The starting design was a 68-residue minibinder that laid its first and third helices against a mostly helical patch of ribosomal protein L7/L12 from Streptomycetaceae.

Target sequence: MSDAESTEYYTLLCDDPSHEVVLVDCGPRETDVILAVRKVTGQSLWHSRVLARQAPVTLLEGLSAYRAQSAVAVLQSAGARAEWRQEPEPGERAAPSP

Starting binder: PLENFDVSEYSSPDLAFDTFIWDVERYARMGMSKAILRRDIEIFRSRFAKRASRDDADDFYFMLLKLI

Binder Pro13, Asp14, Phe17, Ile21, Phe48 and Phe60 gathered around target Leu45 and Trp46, while binder Met63, Lys66 and Leu67 lay along target Thr31 to Leu35. Acidic binder side chains paired with target Arg38, Arg49 and Arg53. All structures here are computed models, and all outcomes are predictions drawn from them, not measurements.

The first trial made Ala49Glu in the binder's second helix, where alanine had no steady target contact. The ranking hardly moved, so the starting design stayed. Glutamate found no lasting partner either.

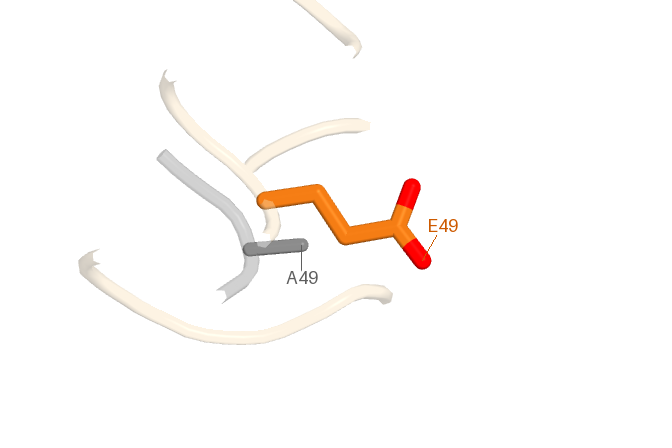
Ala49Glu is shown with the old side chain gray and the new one orange; target residues, blue in other close-ups, are too distant to appear. Only one of the repeated predictions is pictured each time, with dashes for its possible hydrogen bonds; the text counts only contacts that most of the models share.

Next, Phe62Ala removed a third-helix ring that had no stable contact with the target. It ranked higher and was kept. Alanine only grazed target Thr31, which hardly explains the gain.

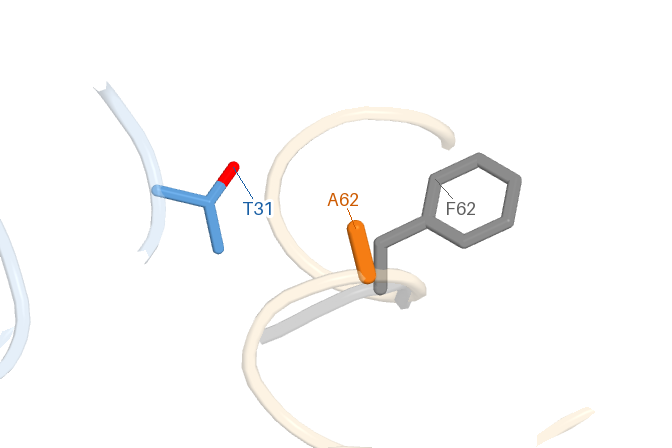
Phe62Ala is shown beside target Thr31.

Trial 3 paired Ile21Ala, which shortened a side chain resting on target Leu45, with Asp55Glu, at a position lacking steady contacts. The pair was predicted to strengthen binding greatly and was carried forward. Ala21 just brushed target Leu45, and Glu55 target Arg49. Binder Asp18 gained a hydrogen bond to the backbone of target Trp46, and binder Asp59 settled against target Arg49. The helices may have seated more closely, though neither mutation can be credited alone.

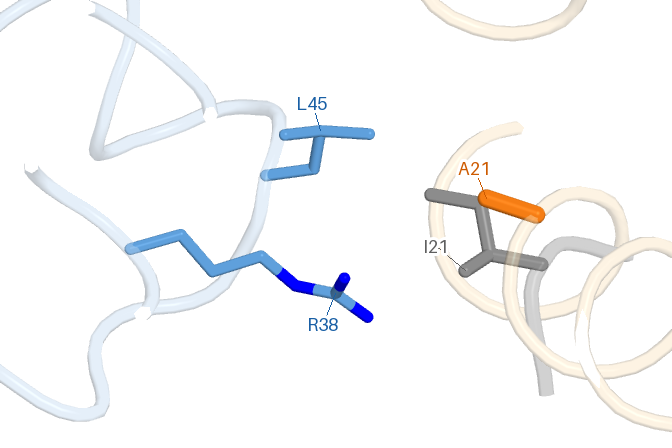
Ile21Ala is shown with target Arg38 and Leu45.

Phe60Asn and Leu67Phe came together, replacing a ring against target Trp46 and Arg49 and a leucine against target Leu35. This variant ranked far below the best design so far and was dropped. It could not be placed reliably on the target, so lost aromatic packing and crowding are only possible explanations.

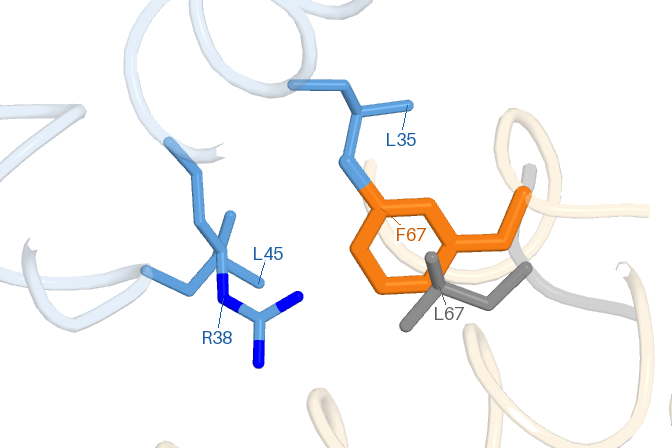
Leu67Phe is shown with target Leu35, Arg38 and Leu45.

Trial 5 combined Asp18Val and Lys66Phe. The aspartate had hydrogen-bonded to target Ser44 and the backbone of Leu45 and Trp46; the lysine had lain against target Thr31 and Leu35 and paired with Asp32. The mutations were expected to hurt badly and were discarded. No dependable binding arrangement emerged, perhaps because nonpolar side chains cannot supply those polar bonds.

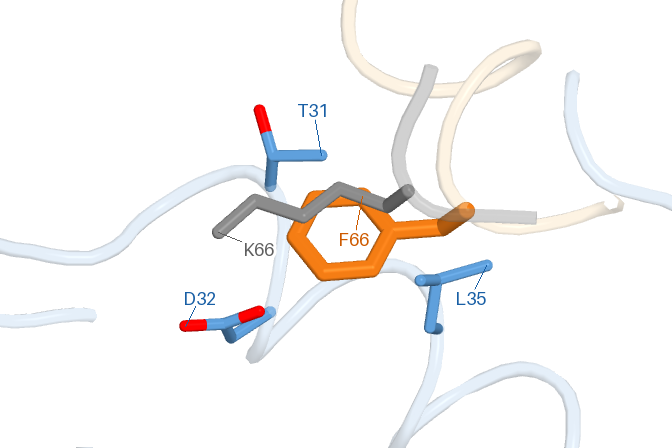
Lys66Phe is shown with target Thr31, Asp32 and Leu35.

Ala21Val and Ala62Tyr enlarged two alanines that lightly touched target Leu45 and Thr31, respectively. Predicted binding was essentially unchanged, and both alanines stayed. Valine packed against target Leu45 while tyrosine made no steady contact, so the added bulk apparently offered little overall.

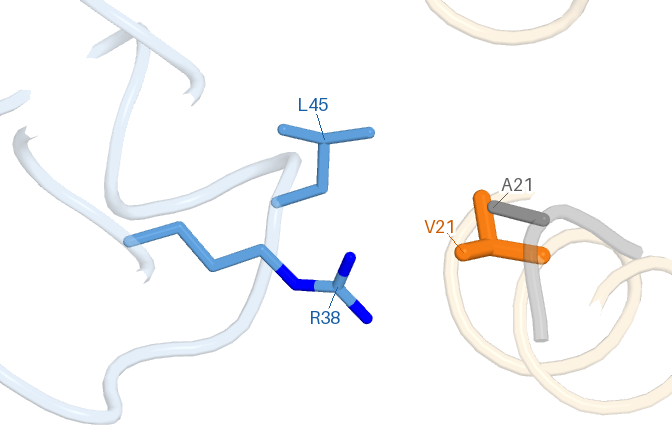
Ala21Val is shown with target Arg38 and Leu45.

In trial 7, Asp14Phe and Asp59Gln replaced one acid lying against target Trp46 and another bridging to target Arg49 and Arg53. The pair was predicted to destabilize the complex and was set aside. Phe14 still met target Trp46, but binder Pro13, Phe17 and Phe48 lost their packing there. Gln59 traded the salt bridges for hydrogen bonds to target Glu30, Arg49 and Arg53. Disturbed packing or lost charge could be responsible.

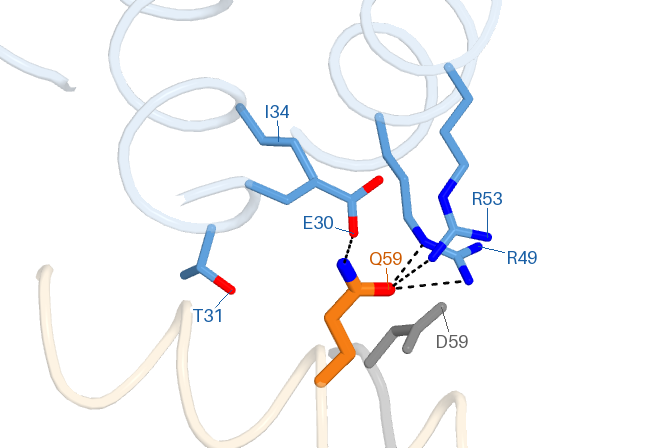
Asp59Gln is shown with target Glu30, Arg49 and Arg53 among its neighbors.

Asp14Glu lengthened the acid beside target Trp46, while Trp22Asp replaced a ring with no steady target partner. Together they were predicted to boost binding, and both were adopted. Glu14 kept the tryptophan contact and Asp22 formed a salt bridge with target Arg38, a plausible contribution that was not tested separately.

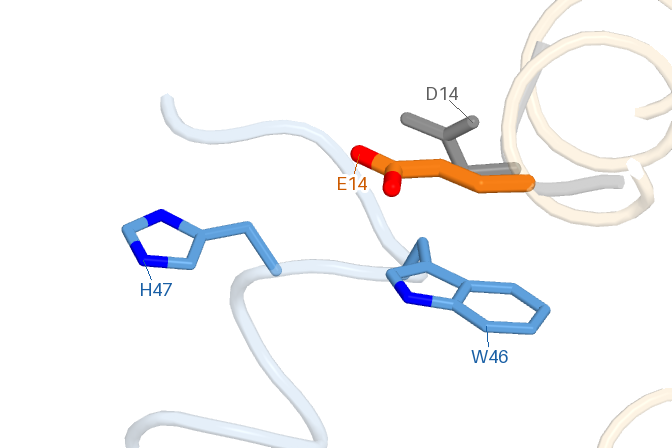
Asp14Glu is shown with target Trp46 and His47.

Glu14Ser then shortened that same neighbor of target Trp46. It ranked lower, so glutamate remained. Serine still touched the ring, suggesting that length or negative charge mattered beyond simple contact.

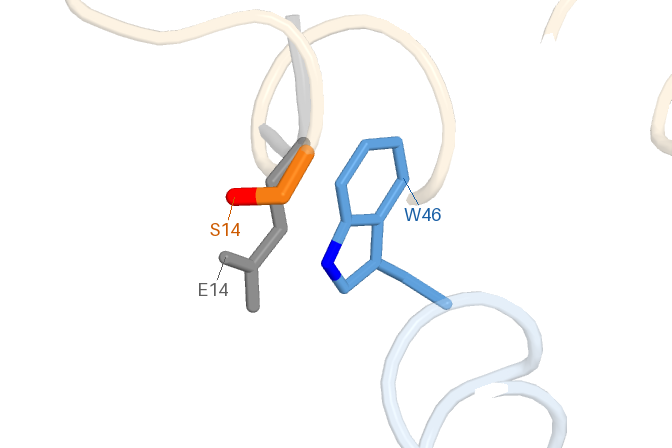
Glu14Ser is shown beside target Trp46.

Trial 10 joined Asp18Ser to Asp59Gln, altering the residues bonded to target Ser44 and the Trp46 backbone, and to target Arg49 and Arg53. The result ranked about level, and both aspartates stayed. Ser18 merely skimmed target Trp46, but Gln59 hydrogen-bonded to target Glu30 and both arginines, and binder Met63 gained packing with target Leu45. These gains may have offset the losses.

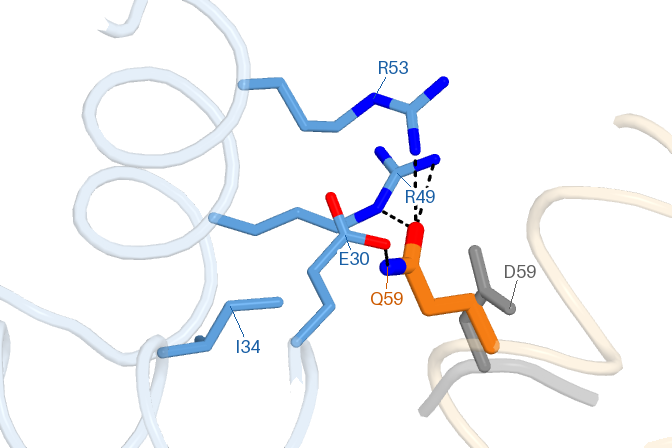
Asp59Gln is shown with target Glu30, Ile34, Arg49 and Arg53.

Asp18Arg changed the same hydrogen-bonding aspartate, alongside Phe48Met at a ring in faint contact with target Trp46. The combination was predicted to weaken binding and was not kept. Arg18 leaned on target Ser44 without the hydrogen bonds, and Met48 had no steady contact. Arginine probably suits this site poorly because its side chain cannot accept bonds from backbone amides.

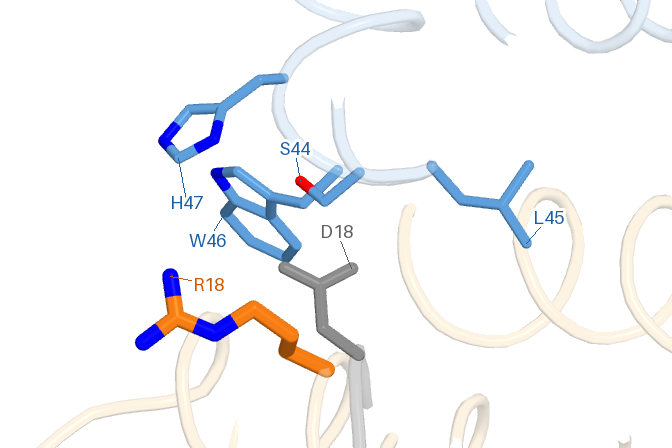
Asp18Arg is shown with target Ser44, Leu45, Trp46 and His47.

Trial 12 introduced Glu14Tyr and Glu25Tyr, where the glutamates had packed against target Trp46 and paired with target Arg38, respectively. Predicted binding diminished sharply, and neither was retained. Tyr14 maintained its contact, but Tyr25 had no steady partner. Losing a salt bridge and negative charge near an arginine-rich surface is a likely cause.

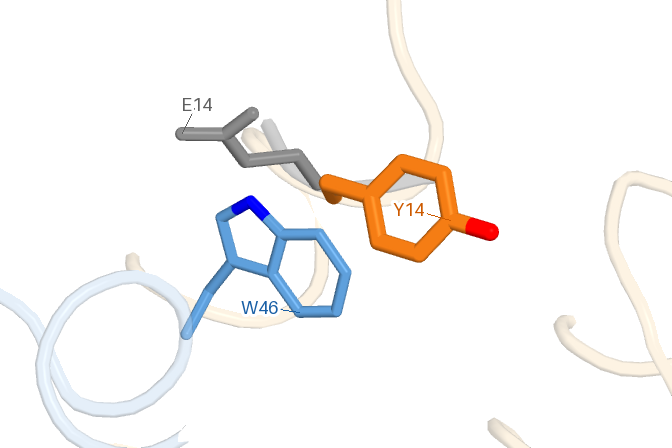
Glu14Tyr is shown beside target Trp46.

Phe60Gln and Met63Asn put amides in place of a ring against target Trp46 and Arg49 and a methionine against target Thr31, Ile34 and Arg49. The variant ranked far lower and was rejected. Gln60 kept the ring's partners, while Asn63 touched target Ile34 and Leu45. Polar groups presumably covered this largely nonpolar surface poorly.

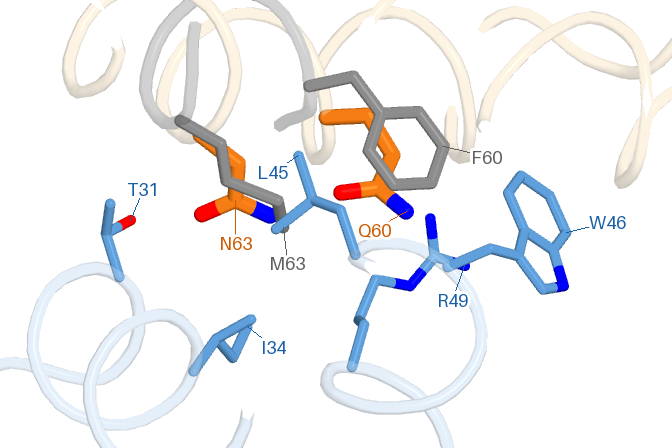
Met63Asn and Phe60Gln are shown with target Thr31, Ile34, Leu45, Trp46 and Arg49.

Leu67Trp enlarged a residue that by now only brushed target Leu35, Arg38 and Leu45. It was predicted to destabilize the complex severely, so leucine stayed. Tryptophan actually packed against all of them, so the contacts alone do not explain the loss; its bulk may have strained the fit.

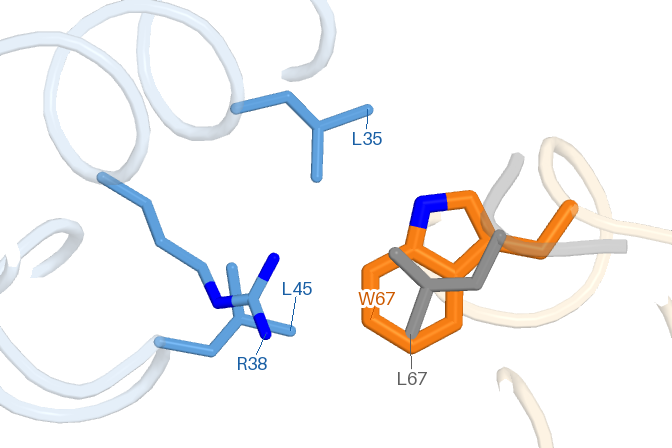
Leu67Trp is shown with target Leu35, Arg38 and Leu45.

Trial 15 made Asp56Glu and Ala62Glu, at a salt bridge to target Arg49 and a light contact with target Thr31. They were expected to hurt and were left out. Glu62 hydrogen-bonded to target Thr31, but Glu56 only grazed target Trp46 and Arg49, suggesting that the longer acid misplaced its charge.

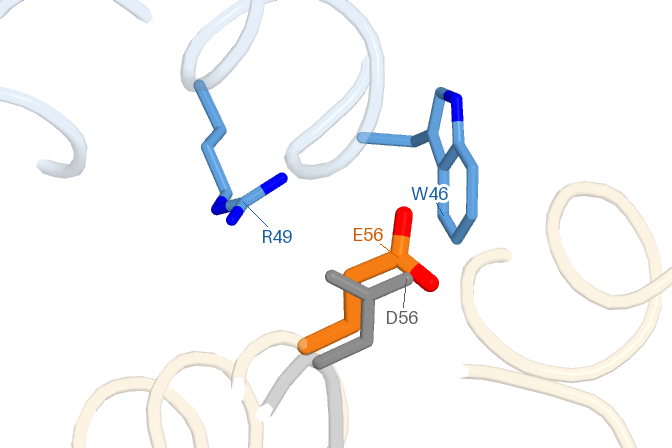
Asp56Glu is shown with target Trp46 and Arg49.

Phe17Trp and Phe60Ala altered two rings flanking target Trp46, the former also touching target Leu45 and the latter target Arg49. The pair was expected to help and was kept. Trp17 spanned target Leu45, Trp46 and Arg49, while Ala60 made no steady contact. Binder Asp18 added a hydrogen bond to the target Leu45 backbone, and binder Met63 and Lys66 gained packing. The larger ring may have filled space vacated at position 60.

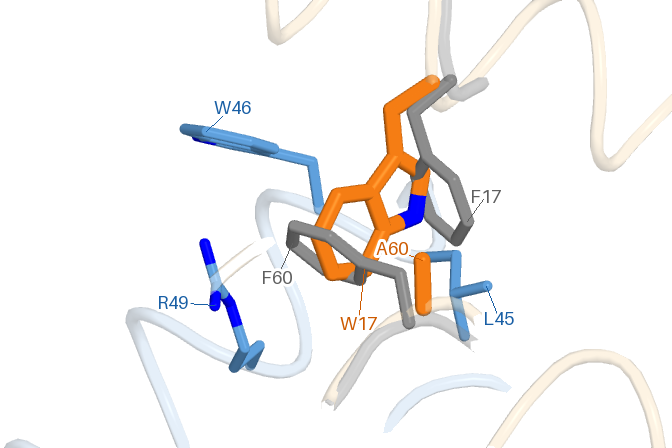
Phe17Trp and Phe60Ala are shown with target Leu45, Trp46 and Arg49.

That variant was the best overall, ranking far above the start with a confidently modeled interface. It carried Asp14Glu, Phe17Trp, Ile21Ala, Trp22Asp, Asp55Glu, Phe60Ala and Phe62Ala.

Final binder: PLENFDVSEYSSPELAWDTFADDVERYARMGMSKAILRRDIEIFRSRFAKRASREDADDAYAMLLKLI

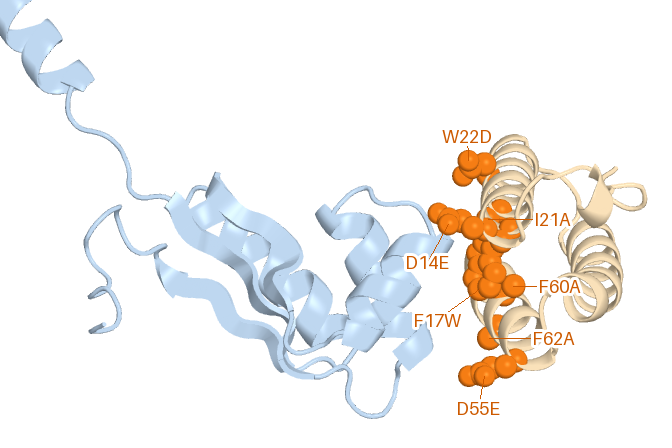
The final complex is shown with the target pale blue, the binder pale orange and side chains that differ from the start as orange spheres.

For this target, the predictions favor a nonpolar center ringed by acids. In the center, binder Trp17, paired with a small Ala60, covers target Leu45, Trp46 and Arg49, while binder Met63 and Leu67 meet target Ile34 and Leu35. Around it, binder Glu14 rests on target Trp46, and binder Asp18 bonds to target Ser44 and the adjoining backbone. Binder Glu25, Asp56 and Asp59 pair with the target's arginines, and binder Lys66 with target Asp32.

The predictions disfavor tryptophan at binder position 67 and serine at 14, and prefer alanine to phenylalanine at 62. Less certainly, since the mutations came in pairs, they argue against amides at 60 and 63, aromatics at 14, 25 or 66, valine or arginine at 18, and a longer acid at 56.